The target is a DUF222 domain-containing protein from Actinomycetaceae.

Target sequence: MTTYNQTVYNKNYTSDALAALVAKQTAYGAFLGPDAVTLIGAELMAQRINPTNTELEAASRALCSRQVDGAAPPRIPDIIRAIRAQTIQAAMRTLPPELAGLLARLPEARHEAIKREYFSTVKAGMPAGEAVDEITHNHKHELETPRYVAYQYQPQINQ

Starting binder sequence: MNKKIKNKLKSIFDYIRSIVRLGMENAEERIAEYIKEAAKILGLDVDTVIDLLIEFFEEYLEEDDGDDSDRDKKLMLRALKSIKKKRKKR

Everything said here about structure or binding is computed from predicted structures; none of it has been measured.

## Trial 1: Tyr15Asn

The first incumbent is the starting design. If Tyr15Asn were made in helix 1 of the binder, binding to the target would probably be compromised. Neither the incumbent nor the variant has a confidently predicted pose, so there are no dependable contacts to compare, and the result stays unexplained. Tyr15 is kept.

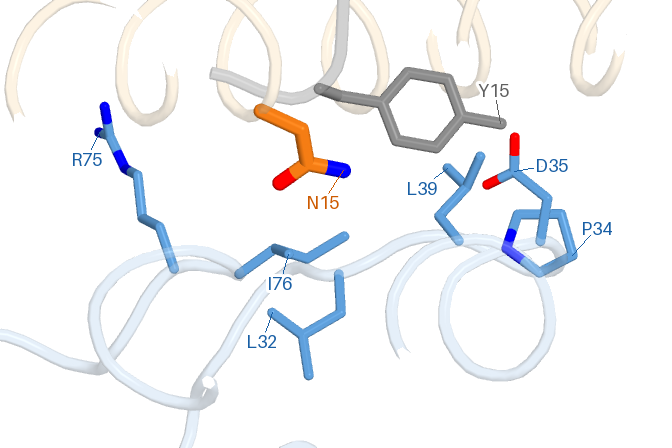
Tyr15Asn, with the old side chain in gray, the new one in orange and target residues including Pro34, Asp35 and Leu39 in blue. In every panel, a dashed line is a polar contact in that particular model; the text counts only contacts that most of the models share.

## Trial 2: Ser18Tyr

With Ser18Tyr applied, also in helix 1, binding to the target is presumably enhanced. Ser18 has no reliable contacts to describe, because its pose is uncertain. Tyr18 packs against the target's Leu39, Glu43, Ile76 and Pro77. A likely reason is size: the broad aromatic ring offers far more surface to these neighbors than serine's small side chain. Tyr18 joins the incumbent.

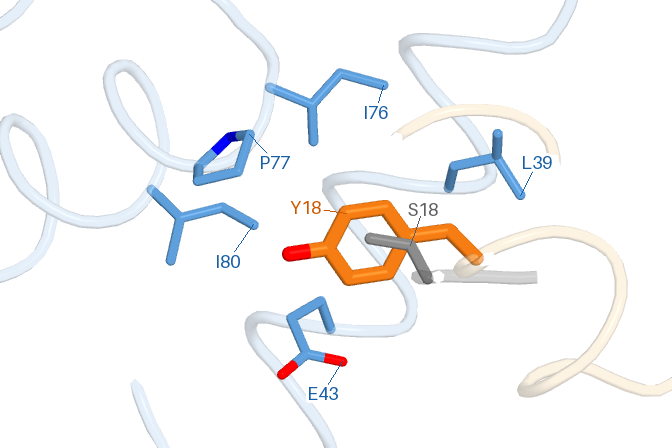
Ser18Tyr beside the target's Leu39, Glu43, Ile76, Pro77 and Ile80.

## Trial 3: Glu37Gly

The Glu37Gly variant, changed in helix 2, has been scored against the incumbent, and its predicted binding was judged worse. Glu37 makes only a marginal contact with the target's Phe31, and Gly37 makes no lasting one. Elsewhere, the binder's Tyr15 loses its packing on the target's Pro34, and Met24 loses its packing on Thr38. Glycine tends to loosen helices, which may be why distant contacts shift too. Glu37 stays.

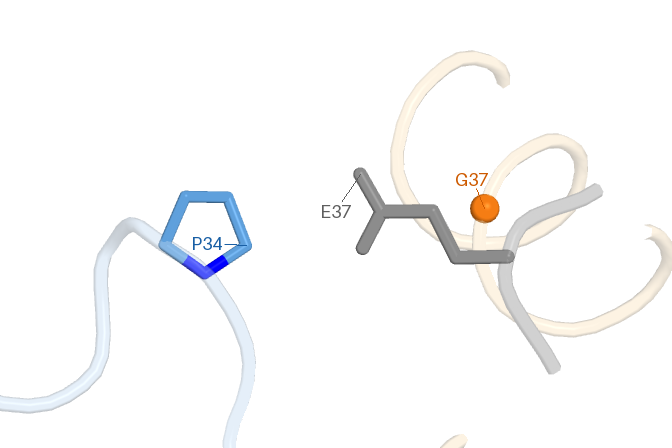
Glu37Gly near the target's Pro34.

## Trial 4: Asp14Asn/Arg30Ala

Predicted binding of the target by this binder after Asp14Asn/Arg30Ala deteriorates sharply. In the incumbent, Asp14 in helix 1 forms a salt bridge with the target's Arg75 and packs on Arg75 and Pro77. Arg30 in helix 2 forms a salt bridge with the target's Asp35. The variant has no confidently predicted pose. Both mutations remove a charge that faces an opposite charge, which plausibly explains the drop, though the trial can't divide the blame between them. Neither is carried forward.

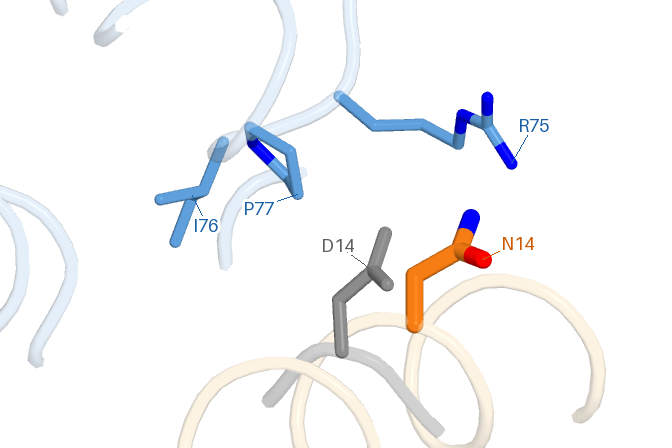
Asp14Asn beside the target's Arg75, Ile76 and Pro77.

## Trial 5: Tyr18Ala

The model says Tyr18Ala greatly weakens the interface with the target. Tyr18 packs on the target's Leu39, Glu43, Ile76 and Pro77; with Ala18, the pose is no longer confident. This mutation stands alone, so the loss can be assigned to it. Alanine probably has too little surface to fill the tyrosine's place. Tyr18 remains.

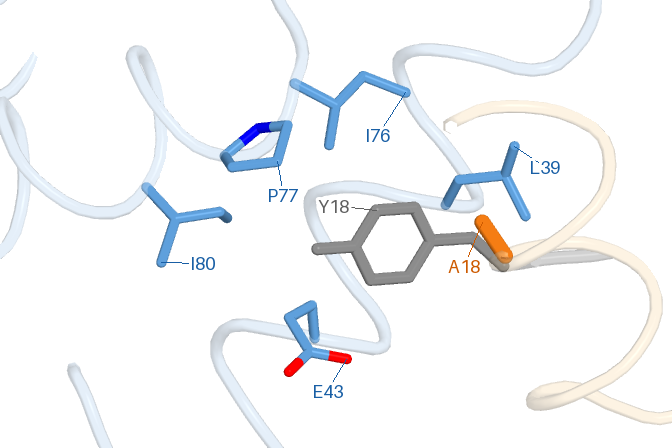
Tyr18Ala beside the target's Leu39, Glu43, Ile76, Pro77 and Ile80.

## Trial 6: Ser11Asn/Tyr34Leu

If Ser11Asn/Tyr34Leu were made, binding of this binder to the target would probably be severely compromised. Ser11, in helix 1, packs on the target's Phe31. Tyr34, in helix 2, packs on Phe31, Leu32, Gly33 and Pro34, and its side chain hydrogen-bonds to the backbone of Phe31. No confident pose survives the pair. Asparagine may simply be too large where serine sits, but the trial doesn't show which mutation matters more. The incumbent is unchanged.

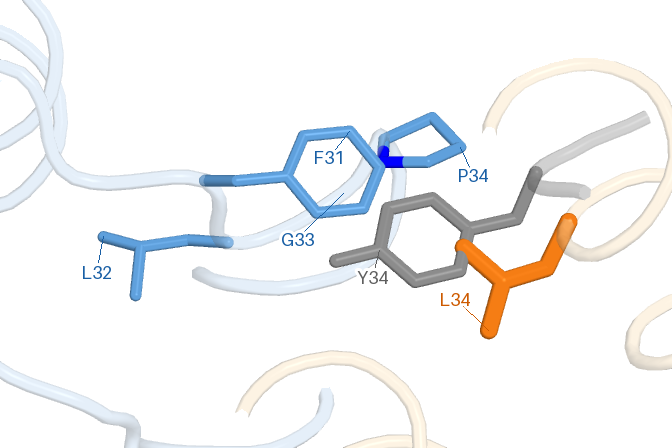
Tyr34Leu beside the target's Phe31, Leu32, Gly33 and Pro34.

## Trial 7: Met24Ile/Glu63Asp

With Met24Ile/Glu63Asp applied, binding to the target is presumably enhanced. The contacts don't explain why. Met24, in a binder loop, packs on the target's Asp35 and Thr38, while Ile24 holds no steady contact. Residue 63, in helix 3, touches nothing on the target in either form. The binder's Leu22 also loses its packing on Ala42, and Tyr34 loses its packing on Phe31 and its hydrogen bond to that residue's backbone. Both mutations are carried forward together, with no way to credit either one.

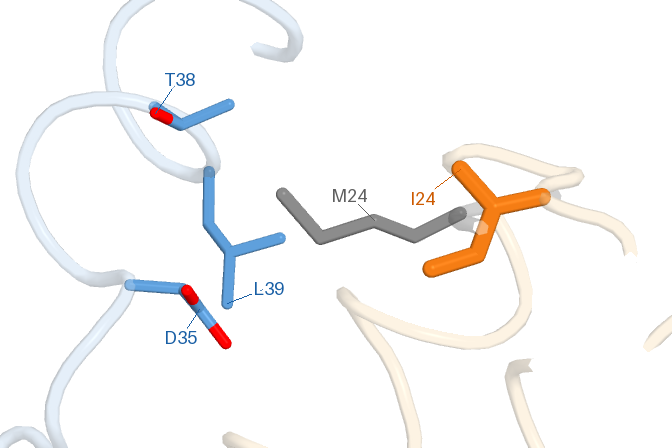
Met24Ile near the target's Asp35, Thr38 and Leu39.

## Trial 8: Glu33Arg/Asp68Pro

The Glu33Arg/Asp68Pro variant has been scored against the incumbent, and its predicted binding was judged worse. Glu33, in helix 2, has no steady target contact, and Arg33 only grazes Pro34. Residue 68, in a loop, stays clear of the target throughout. Other contacts shift both ways: Tyr15 trades its packing and hydrogen bond on the target's Asp35 for a hydrogen bond to the backbone of Pro34, while Leu22 gains packing on Ala42 and Tyr34 a hydrogen bond to the backbone of Phe31. This mixed picture doesn't account for the result. Both mutations are dropped.

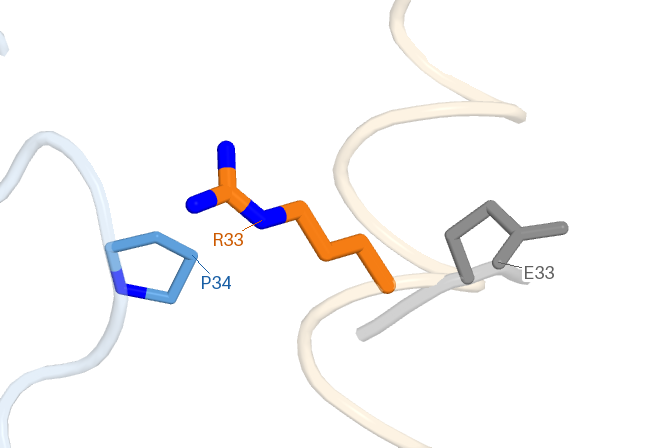
Glu33Arg near the target's Pro34.

## Trial 9: Ile12Val/Tyr15Asn

Predicted binding of the target by this binder after Ile12Val/Tyr15Asn deteriorates. Both positions are in helix 1. Ile12 packs on the target's Phe31, but Val12 hardly reaches it. Tyr15 packs on Asp35 and Leu39 and hydrogen-bonds to Asp35; Asn15 keeps Leu39 and hydrogen-bonds to the backbone of Leu32 instead. Leu22 gains packing on Ala42. The smaller valine's lighter hold on Phe31 may contribute, but the two effects aren't separated. The incumbent keeps Ile12 and Tyr15.

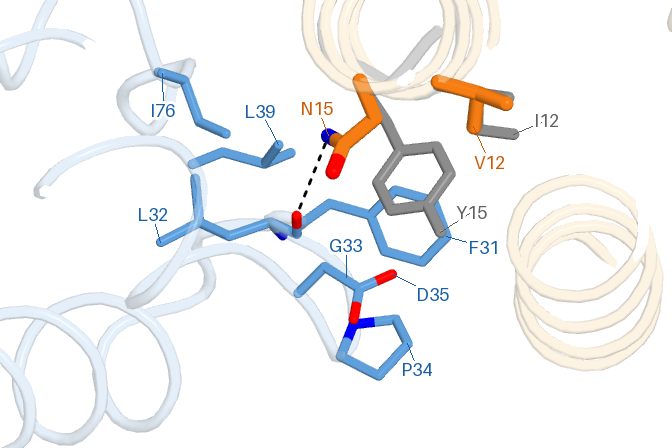
Tyr15Asn and Ile12Val among target residues including Phe31, Leu32, Asp35 and Leu39.

## Trial 10: Asn7Asp/Lys8Val/Arg21His/Tyr34Leu

The model says Asn7Asp/Lys8Val/Arg21His/Tyr34Leu greatly weakens the interface with the target. In helix 1, Asn7 loses its slight contacts with the target's Ala72, Pro73 and Arg75, while residue 8 packs on Phe31 in either form. Arg21 has a salt bridge with the target's Glu43, which His21 only brushes. In helix 2, Tyr34 packs on Gly33 and Pro34, and Leu34 on Phe31 and Gly33.

Elsewhere, Leu22 gains packing on Ala42 and Glu43, and Glu37 on Phe31, but Tyr18 loses Leu39. Histidine is usually uncharged near neutral pH, so the lost salt bridge is one plausible cause among four mutations. None is kept.

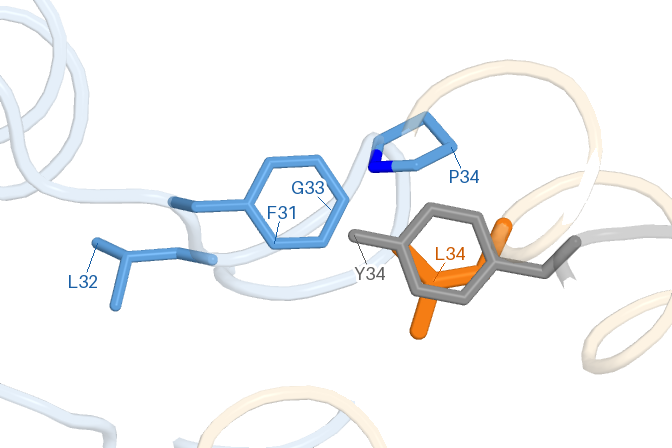
Tyr34Leu beside the target's Phe31, Leu32, Gly33 and Pro34.

## Trial 11: Ile12Val/Tyr15Asn/Arg21Lys/Tyr34Leu

If Ile12Val/Tyr15Asn/Arg21Lys/Tyr34Leu were made, binding of this binder to the target would probably be improved. Val12 packs on the target's Phe31, as Ile12 does. Asn15 gives up Tyr15's contacts with Asp35, keeps Leu39 and hydrogen-bonds to the backbone of Leu32. Lys21 preserves the salt bridge with Glu43, as expected from its positive charge. Leu34 moves from Gly33 and Pro34 to Phe31, where Glu37 now packs too, and Leu22 gains Ala42.

Leucine's greasy side chain plausibly suits the aromatic Phe31, but the gain belongs to the set. All four enter the incumbent.

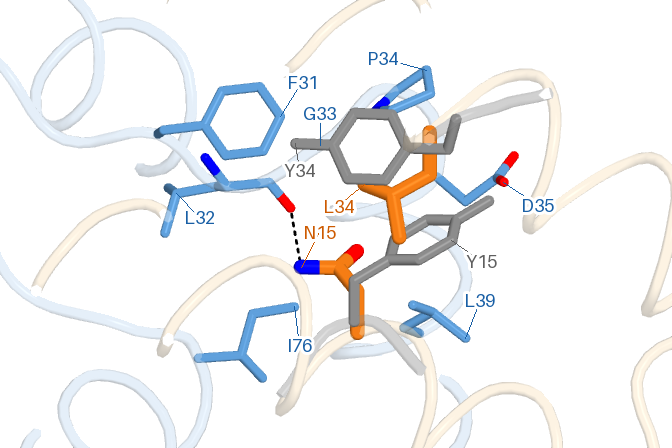
Tyr15Asn and Tyr34Leu among target residues including Phe31, Leu32, Pro34 and Leu39.

## Trial 12: Asn15Phe

With Asn15Phe applied, binding to the target is presumably much reduced. Asn15 packs on the target's Leu39 and hydrogen-bonds to the backbone of Leu32; Phe15 leaves no confident pose. Being the only mutation, it accounts for the drop. Phenylalanine's side chain has no polar group to replace the hydrogen bond, a likely part of the cause. Asn15 stays.

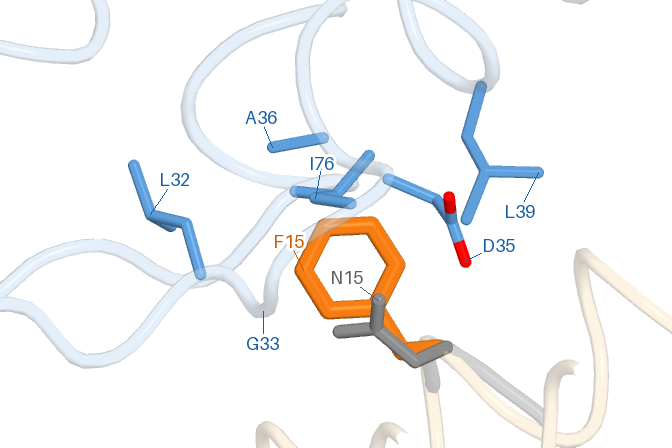
Asn15Phe, laid onto the earlier design's pose, near target residues including Leu32, Asp35 and Leu39.

## Trial 13: Asn7Asp/Leu9Tyr/Arg17Tyr/Asp64Pro

The Asn7Asp/Leu9Tyr/Arg17Tyr/Asp64Pro variant has been scored against the incumbent, and its predicted binding was judged far worse. Asn7 lightly touches the target's Ala72, Pro73 and Arg75; Asp7 holds none of them. Positions 9 and 17, in helix 1, and 64, in a loop, have no steady target contact before or after. Nearby, Lys8 loses Phe31 and Ser11 loses Arg75. Charge alone would not predict this, since aspartate should be welcome near Arg75, and the contacts don't reveal which mutation is responsible. All four are discarded.

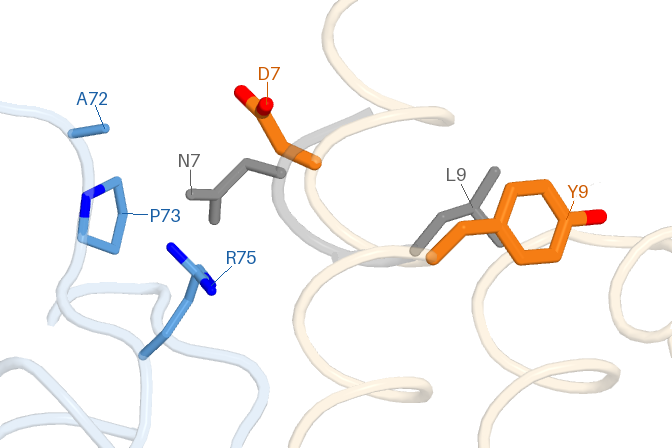
Asn7Asp and Leu9Tyr near the target's Ala72, Pro73 and Arg75.

## Trial 14: Asn7Ala/Ser11Asp/Asn15Phe/Ile24Leu

Predicted binding of the target by this binder after Asn7Ala/Ser11Asp/Asn15Phe/Ile24Leu deteriorates sharply, and the pose is no longer confident. At stake are Asn7's light contacts with the target's Ala72, Pro73 and Arg75, Ser11's packing on Phe31 and Arg75 and its hydrogen bond to the backbone of Phe31, Asn15's contacts with Leu32 and Leu39, and Ile24's packing on Leu39. Asn15Phe alone was enough for a large loss in Trial 12, so it may dominate here; the other three can't be judged separately. The incumbent stands.

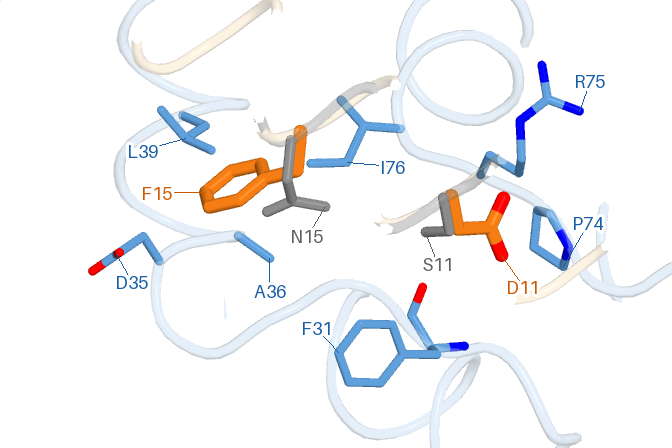
Asn15Phe and Ser11Asp, laid onto the earlier design's pose, near target residues including Phe31, Leu39 and Arg75.

## Trial 15: Lys8Val/Glu37Ser

The model says Lys8Val/Glu37Ser strengthens the interface with the target. Val8 packs on the target's Phe31, just as Lys8 does. Glu37 packs on Phe31 and Pro34, while Ser37 keeps only Phe31. The contact count doesn't explain a gain, but both mutations remove a charge beside a nonpolar aromatic ring, which may help. Their shares are unknown, and both are carried forward.

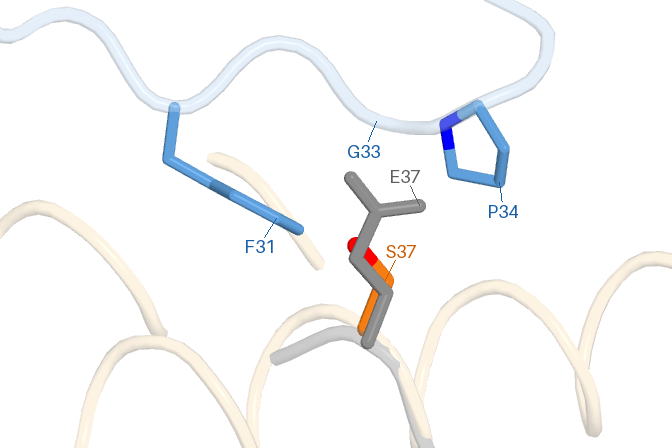
Glu37Ser beside the target's Phe31, Gly33 and Pro34.

## The final design

The overall best is the design from Trial 15, predicted to bind far better than the start and now with a confident pose.

Final binder sequence: MNKKIKNVLKSVFDNIRYIVKLGIENAEERIAELIKSAAKILGLDVDTVIDLLIEFFEEYLEDDDGDDSDRDKKLMLRALKSIKKKRKKR

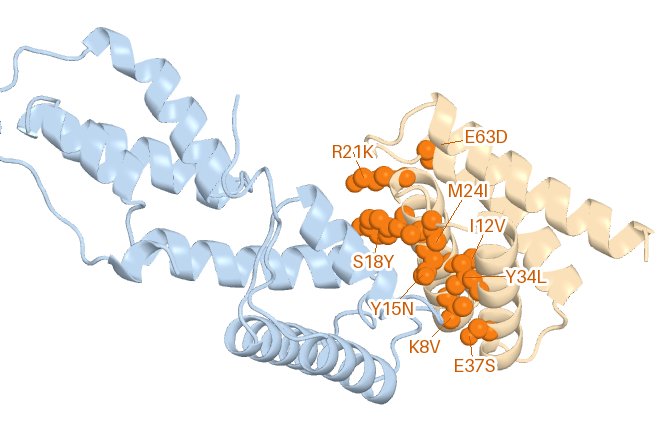
The whole final complex, with the target in pale blue, the binder in pale orange and the side chains that differ from the start as orange spheres.

## What this target wants from a binder

The predictions favor a large aromatic side chain at position 18, where tyrosine packs on the target's Leu39, Glu43, Ile76 and Pro77. This is the best-supported lesson: gaining Tyr18 helps and losing it hurts, each time as a lone mutation.

Around the target's Phe31, they favor modest, mostly nonpolar side chains: Val8, Val12, Leu34, Ser37, Ala38 and Ile41. The mutations there came in groups, so their separate worth is uncertain. Glycine at 37, tested alone, is best avoided.

Charges should match. Asp14 faces the target's Arg75, Arg30 faces Asp35, and Lys21 faces Glu43. Removing the first two together is predicted to be very costly, and histidine at 21 appears only in a failing group.

Position 15 favors a side chain that can hydrogen-bond. Asparagine works within the final set, though it fared poorly in earlier backgrounds, and phenylalanine should be avoided. Ser11 and Asn7 are safest left alone, since every replacement tried there sits in a much weaker variant, always alongside other mutations.